# Fitting a minibinder to a greasy patch on Protein takeout

The site on Protein takeout, from Hymenoptera, is mostly hydrocarbon: a leucine-rich loop beside a helical surface of leucine, methionine and phenylalanine, with a few amides and charges mixed in. The chemical problem is to cover the nonpolar surface closely without leaving those polar groups buried and unpartnered.

Target sequence: MKLEFGLTLTFIVLASTSELPSDFKICRRSDPNLAACFNEAGQKATIFLANGLKSLEVPPIEPLAIERMTVGETHGVVALKQDFRNIKLHGLTKGLKVTGYNIDFDKLVFKSLSFNPEISFDADYTIDGRLLLLPIRGNGKANITMYNMKSTNTYYGEKFEKNGEIYMKIKKFLVKLSPEKIHLHFSNLFNGDKLLGNQMNKFLNANSDLLFNEMRAPYEETFGNVFTKIANDVFSKVPFNKIFPE

Starting binder, 73 residues: GDSDDFDDPDDLQDEVMSQMDRYVDRSDSENGSRDRLKIRLMEQFLDQLKDSEDMDPERFREIAIELAILFLS

Modelled complex:
């Protein structure tokens, strides 16, 4: 009877701790090669999350599912409503390279550069309105493929205390997307008018850099919000000193 | 043919572009560079339509006139 009580208490105490899976690379804040360590750790962590991570309730990111993204309704050169649904984003983990990690642990500001050979955005779409006064209307399937994507990543943390432990919450994730080349295809433009639909797709591809620059902000905002959520599935569930030990 | 200015896609496009250029020349300088970008893109699209194998001249005329009306409104 006495031995059973001792073993029971030991099991209860051990069940209360959240930790990173052993597959994650841990970098010590005192490491003289800290930037190089974080380049590798960030790259490996992202690739590891391709199929998600149930223990921290992280969904798969290869492909990454986004339920909806709505773009447009601003003044200026674009007066176009775009509605994307059932979005699949492919390639976040394939051939990923992470460099340039820089961390300010006092301000909790994290910067990095990333490279993806190919990112493919597939969705159901609705487009209605005008792009630079050109009437565009369609409802169908969209594919947007971005080649040799260079990205600048900046995220901002804030410490908080929960049950006597210090955690970090990501407040904002800022991403700047710089693809080398973009290819676009929208099916069923102009209520299925094949001639006009084919010509519009050709036109959009001939001007894809200009169009991306005009529409950049809402795409970057949407991806930043998604990446904030993914980061917080990890950072807000594992104590800060377990992720960034001394 | 050449005897009917508005049936010829090149003549129609020239007139449409001329109308848009005059409109922008009278506009506020802050809007000028944005409007010129729109004109360049519209001209590019109209050129592309004219060069299409299957583009009917009457269909081209309808599209070009609609775009001009939308630009000038």
């Amino acid at each position: 009877m006495k031995l059973e009580f001792g073993l029971t208490l030991t099991f209860i105490v051990l069940a209360s701790t959240s930790e990173l899976p052993s597959d994650f690379k841990i970098c010590r804040r005192s490491d003289p090669n800290l930037a190089a360590c974080f380049n590798e750790a960030g790259q490996k962590a992202t690739i590891f999350l391709a199929n998600g991570l149930k223990s921290l309730e992280v969904p798969p990111i290869e492909p990454l599912a986004i339920e909806r993204m709505t773009v447009g309704e601003t003044h200026g050169v674009v007066a176009l409503k775009q509605d994307f649904r059932n979005i699949k984003l492919h390639g976040l983990t394939k051939g990923l390279k992470v460099t340039g990690y820089n961390i300010d642990f006092d301000k909790l500001v994290f910067k990095s550069l990333s490279f993806n050979p190919e990112i493919s955005f597939d969705a159901d779409y609705t487009i209605d309105g005008r792009l630079l006064l050109l009437p565009i209307r369609g409802n169908g399937k969209a594919n947007i493929t971005m080649y040799n994507m260079k990205s600048t990543n900046t995220y901002y943390g804030e410490k908080f205390e929960k049950n006597g432990e210090i955690y970090m919450k990501i407040k904002k994730f800022l991403v700047k997307l710089s693809p080398e080349k973009i290819h676009l295809h929208f099916s069923n433009l102009f209520n299925g008018d094949k001639l006009l639909g084919n010509q519009m797709n050709k036109f959009l591809n001939a001007n894809s850099d200009l169009l991306f620059n005009e529409m950049r902000a809402p795409y970057e905002e949407t991806f930043g919000n998604v990446f904030t959520k993914i980061a917080n599935d990890v950072f807000s569930k594992v104590p800060f000193n377990k992720i960034f030990p001394e | 043919g050449d005897s009917d200015d508005f049936d010829d896609p090149d003549d129609l496009q020239d007139e449409v572009m001329s109308q848009m250029d005059r409109y922008v020349d009278r506009s506020d300088s802050e809007n000028g560079s944005r409007d010129r970008l729109k004109i360049r893109l519209m001209e590019q699209f109209l050129d592309q339509l004219k060069d299409s194998e299957d583009m009917d001249p009457e269909r081209f005329r309808e599209i070009a006139i609609e775009l001009a009306i939308l630009f000038l409104s």

All structures and outcomes here are computed, so each change in binding is a prediction rather than a measurement. Every trial is made on, and compared with, the best design so far.

## Trial 1: D54Y

Asp54, in the binder loop between helices 2 and 3, rests against target Leu195. Swapping it for tyrosine is expected to hurt. The ring touches the same leucine and finds no other partner, so its extra bulk seems to buy nothing.

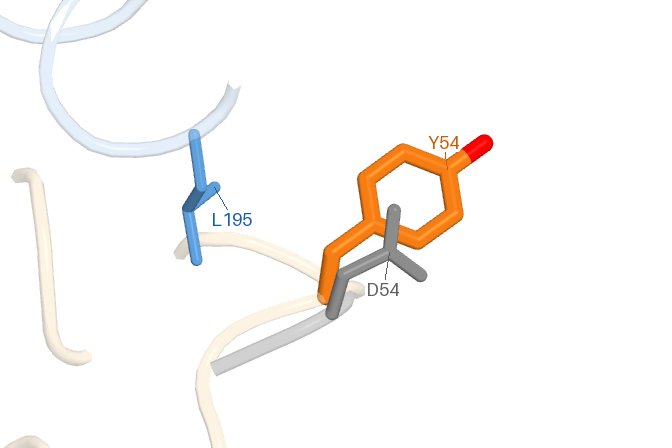
D54Y beside target Leu195, with the old side chain in gray, the new one in orange and target residues in blue, as in all the close-ups. Each close-up shows one of several predicted models, with close polar atoms joined by dashes; the text counts only contacts that most of the models share.

## Trial 2: M55L

Next along the loop, Met55 also touches target Leu195. With leucine here, predicted affinity is lower. The Leu195 contact survives, while binder Arg34 loses target Val77 some way off. The local contacts offer no clear explanation.

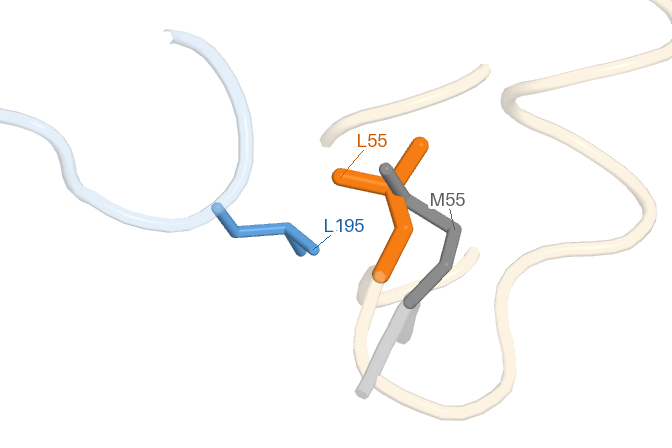
M55L next to target Leu195.

## Trial 3: L41F/R59N/L67A/L70F

Leu41, on binder helix 2, lies against target Leu132, Phe203 and Leu210. On helix 3, Arg59 forms a salt bridge with target Asp193, Leu67 meets Leu134 and Pro135, and Leu70 meets Arg130. The variant ranks far worse and cannot be placed reliably on the target. Losing a charge pair and shrinking a hydrophobic side chain are plausible costs, but the swaps cannot be judged separately.

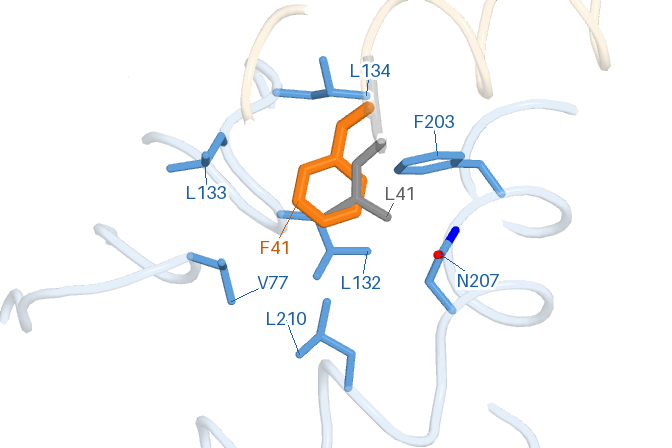
L41F among target residues including Leu132, Phe203 and Leu210.

## Trial 4: L49K/R59K

Lysine replaces both Leu49, which touches target Gln199 from helix 2, and Arg59, the partner of target Asp193. The predicted effect is strongly negative, and the binding geometry becomes uncertain. Lys49 may bring a charge too close to the target's Leu195 and Leu196, though the swap at 59 could also be responsible.

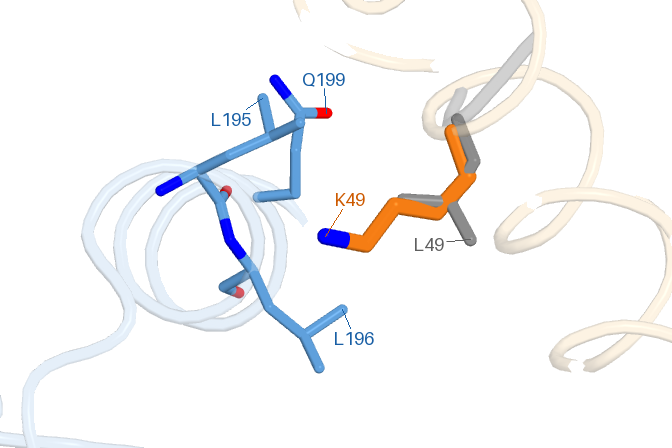
L49K laid onto the earlier design's pose, near target Leu195, Leu196 and Gln199.

## Trial 5: L41A/M42R/F45S/L70M

Binder Leu41 covers target Leu132, Phe203 and Leu210, and Met42 covers Leu133 and Leu134. Phe45 spans Leu134, Gln199, Met200 and Phe203, while Leu70 touches Arg130. This set comes out far behind in the prediction, with no dependable pose. Small, polar and charged replacements probably dismantle the nonpolar face of helix 2 between them.

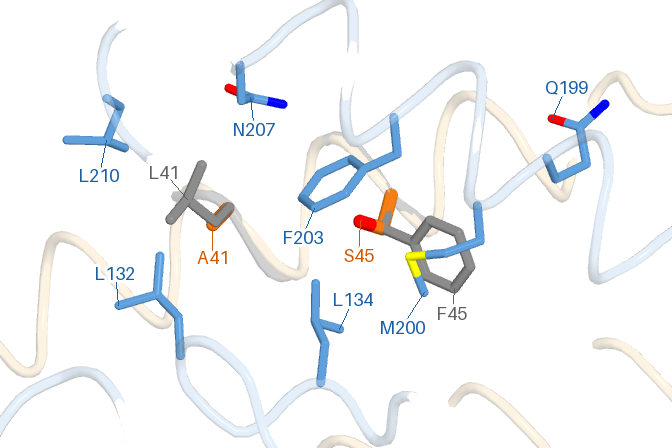
F45S and L41A laid onto the earlier design's pose, with target Leu132, Leu134, Met200, Phe203 and Leu210.

## Trial 6: K38M

Lys38, on binder helix 2, lies among target Val77, Leu132 and Leu133. Methionine is expected to help, and is carried forward. It touches the same residues, while binder Met42 and Phe45 pick up Leu132 and Leu41 trades it for Val77. The likely benefit is a similarly long, flexible chain without a charge that is costly to bury among hydrocarbons.

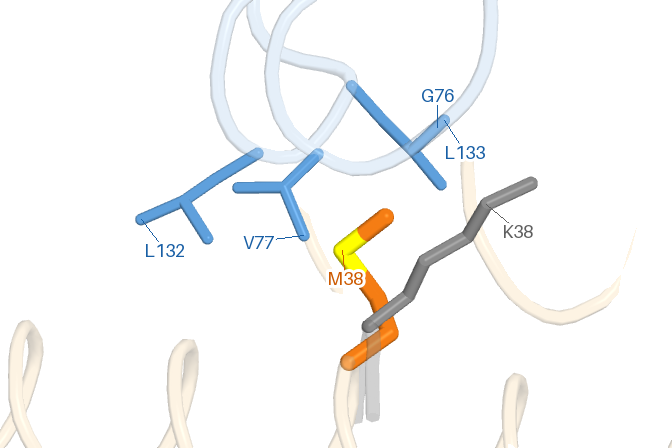
K38M with target Gly76, Val77, Leu132 and Leu133.

## Trial 7: I63V

Ile63, on binder helix 3, only grazes target Leu196. The valine variant ranks worse. Although smaller, Val63 sits more fully against Leu196, and binder Arg34 gains a salt bridge to target Glu214. However, binder Gln44 loses its hydrogen bond to target Asn207, and Leu70 exchanges Leu133 for Pro135. A shift in helix packing may cost more than the new contacts return.

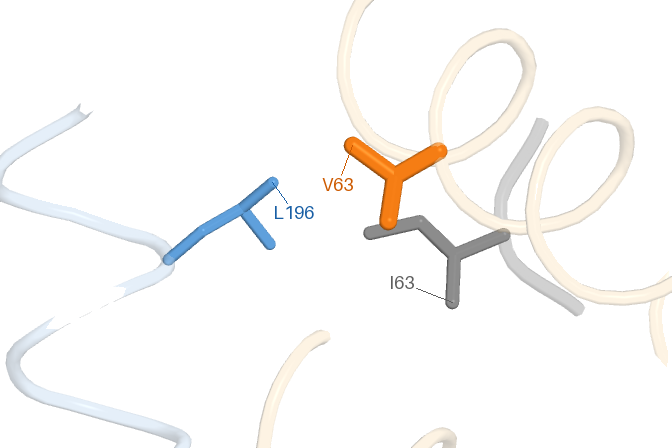
I63V beside target Leu196.

## Trial 8: R40K/L41F/F45W/Q48L

All four positions are on binder helix 2. Arg40 has no lasting target contact. Leu41 touches target Val77, Phe203 and Leu210, and Phe45 touches Leu132, Leu196, Gln199, Met200 and Phe203. Gln48 hydrogen-bonds to Gln199 and lies against Lys202 and Phe203.

Predicted affinity is higher, and all four swaps are kept. Phe41 gives up Leu210 but reaches Leu131 and Leu132, and Trp45 exchanges Leu132 for Leu134. Leu48 stays against Lys202 and Phe203, with a backbone hydrogen bond to Gln199. Lys40 remains off the interface. Larger rings and a nonpolar residue at 48 plausibly cover the patch better, but this trial credits only the group.

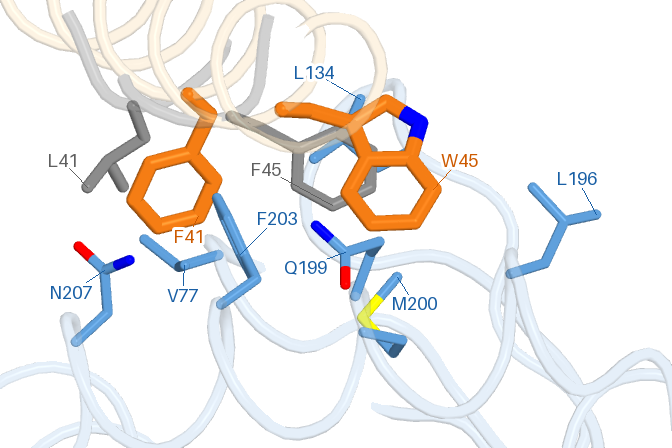
F45W and L41F with target residues including Val77, Leu134, Leu196, Met200 and Phe203.

## Trial 9: R59K/L67A

On binder helix 3, Arg59 pairs with target Asp193 and touches Leu196, while Leu67 lies on Leu133 and Leu134. Together the swaps are expected to hurt badly. Lys59 retains both the salt bridge and the Leu196 contact, whereas Ala67 no longer holds on to the target. That makes the shortened side chain at 67 the likelier cause, without clearing the lysine.

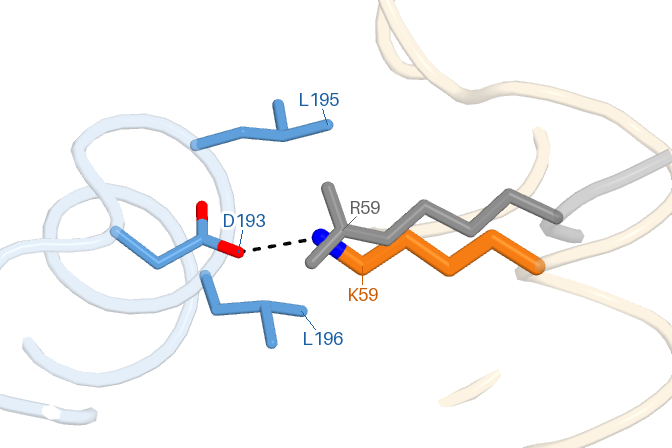
R59K with target Asp193, Leu195 and Leu196.

## Trial 10: L67I

Binder Leu67, against target Leu133 and Leu134, now changes alone to its isomer. The predicted effect is large and negative. Ile67 loses Leu133 and only brushes Leu134. Isoleucine branches closer to the backbone, so it probably cannot put its bulk where leucine does. As with alanine, the side chain seems to fall short of the target loop.

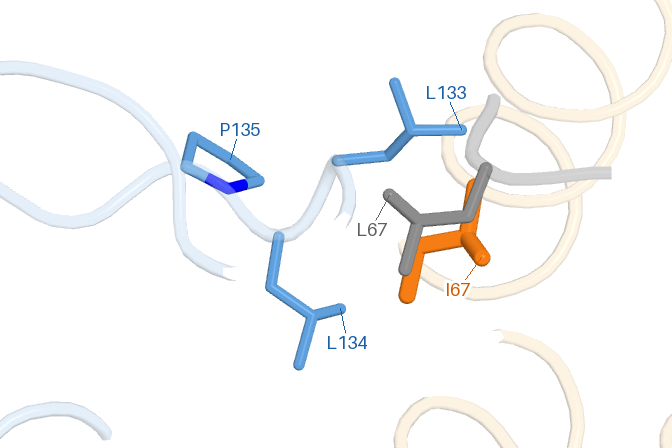
L67I facing target Leu133, Leu134 and Pro135.

## Trial 11: W45F/L48Q

These swaps restore two starting residues. Binder Trp45 spans target Leu134, Leu196, Gln199, Met200 and Phe203, and Leu48 covers Lys202 and Phe203. The pair ranks much worse. Phe45 keeps the same partners and Gln48 regains its side-chain hydrogen bonding to Gln199, though binder Leu37 loses target Leu132 and Leu210. The same neighbours, covered with less nonpolar surface, may simply be worth less.

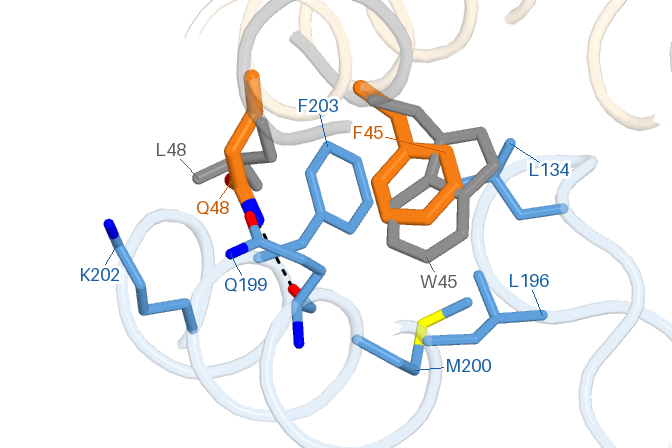
W45F and L48Q with target Leu134, Leu196, Gln199, Met200, Lys202 and Phe203.

## Trial 12: L37Y/F41L

Binder Leu37 touches target Val77, Leu132 and Leu210. One helical turn along, Phe41 touches Val77, Leu131, Leu132 and Phe203. Predicted affinity is far lower after the swaps. Tyr37 finds no stable partner, and Leu41 reaches only Leu132 and Leu210. Both positions let go of Val77, so either or both could account for the loss.

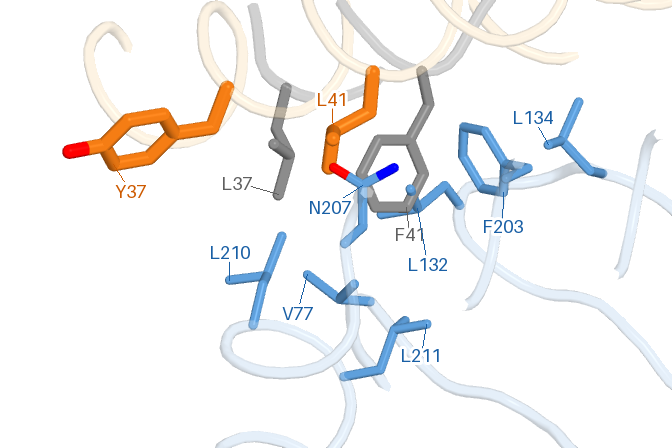
F41L and L37Y with target residues including Val77, Leu132, Phe203 and Leu210.

## Trial 13: Q44Y/W45L

Binder Gln44 leans on target Phe203 and hydrogen-bonds to Asn207, and Trp45 stretches from Leu134 to the target's helical surface. The variant falls far behind in the prediction, and no trustworthy complex emerges. Removing the amide and shrinking the central ring could each be damaging, and their shares are unknown.

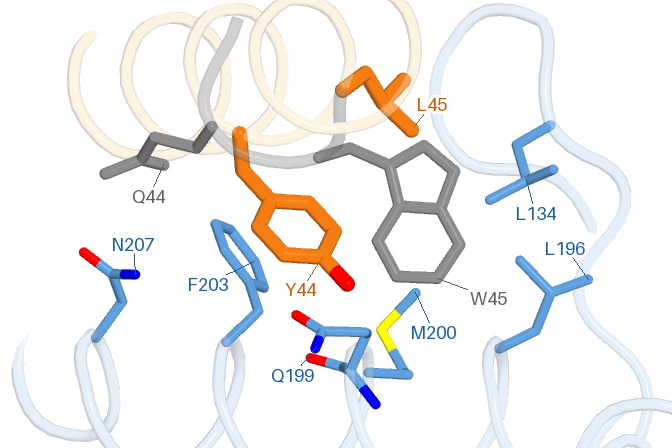
W45L and Q44Y with target residues including Leu134, Met200, Phe203 and Asn207.

## Trial 14: L48Q

Binder Leu48, lying on target Lys202 and Phe203, reverts to glutamine by itself. This is expected to hurt. Gln48 hydrogen-bonds to both the side chain and backbone of Gln199 but loses Lys202. Nonpolar cover appears to be worth more here than hydrogen bonds that water could also supply. The drop is smaller than with W45F/L48Q, which suggests that Trp45 contributes as well.

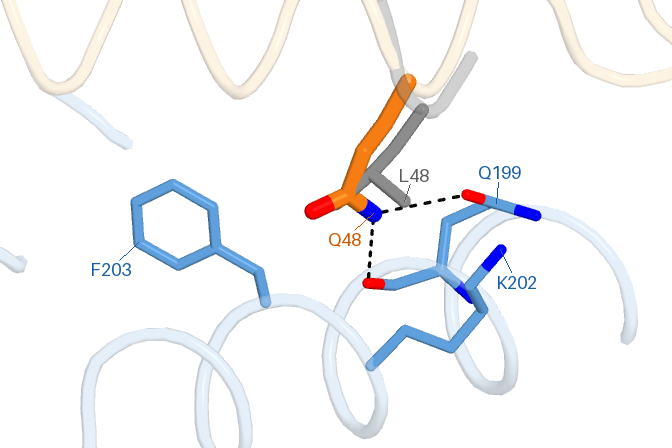
L48Q with target Gln199, Lys202 and Phe203.

## Trial 15: M42I/M55F

Met42, on binder helix 2, touches target Leu133, and Met55 in the loop touches Leu195. The pair comes out ahead in the prediction and is kept. Ile42 only skims Leu133 and Leu134, and Phe55 only skims Leu195. Meanwhile binder Leu49 and Asp54 gain Leu195 and Phe71 gains Leu133, though Ser52, Arg59 and Leu70 each lose a contact. The gain may be indirect, and neither swap can claim it alone.

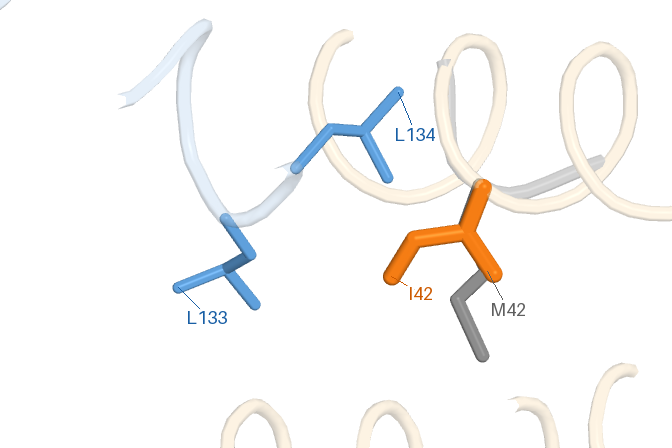
M42I beside target Leu133 and Leu134.

## The resulting design

The best design overall carries K38M/R40K/L41F/M42I/F45W/Q48L/M55F. It ranks far better than the start, and its interface is predicted with confidence.

Final sequence: GDSDDFDDPDDLQDEVMSQMDRYVDRSDSENGSRDRLMIKFIEQWLDLLKDSEDFDPERFREIAIELAILFLS

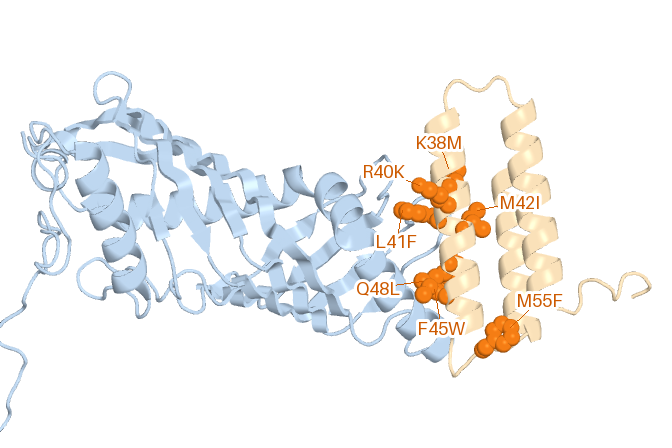
The final complex, with the target in pale blue, the binder in pale orange and the side chains that differ from the start as orange spheres.

## What this target wants

The predictions favor a continuous nonpolar face on binder helix 2. Leu37 and an uncharged Met38 cover the target's loops around Val77, Leu132 and Leu133. Aromatic Phe41 and Trp45 link the leucine-rich loop to Phe203, and Leu48 extends the cover to Lys202. Single swaps support methionine at 38 and leucine at 48, while the case for the rings rests on combined changes. On helix 3, position 67 appears to need leucine's particular shape to meet target Leu133 and Leu134.

The favored designs also keep two polar links, binder Gln44 to target Asn207 and binder Arg59 to target Asp193, although neither residue is tested alone. Around target Leu195 they retain binder Leu49 and Asp54, and Ile63 ranks above valine nearby.

The predictions argue against putting charges into the greasy face, shrinking its central side chains, or trading nonpolar cover for a hydrogen bond at 48. They also discourage assuming that similar side chains are interchangeable, since L67I, I63V and M55L all lower predicted affinity.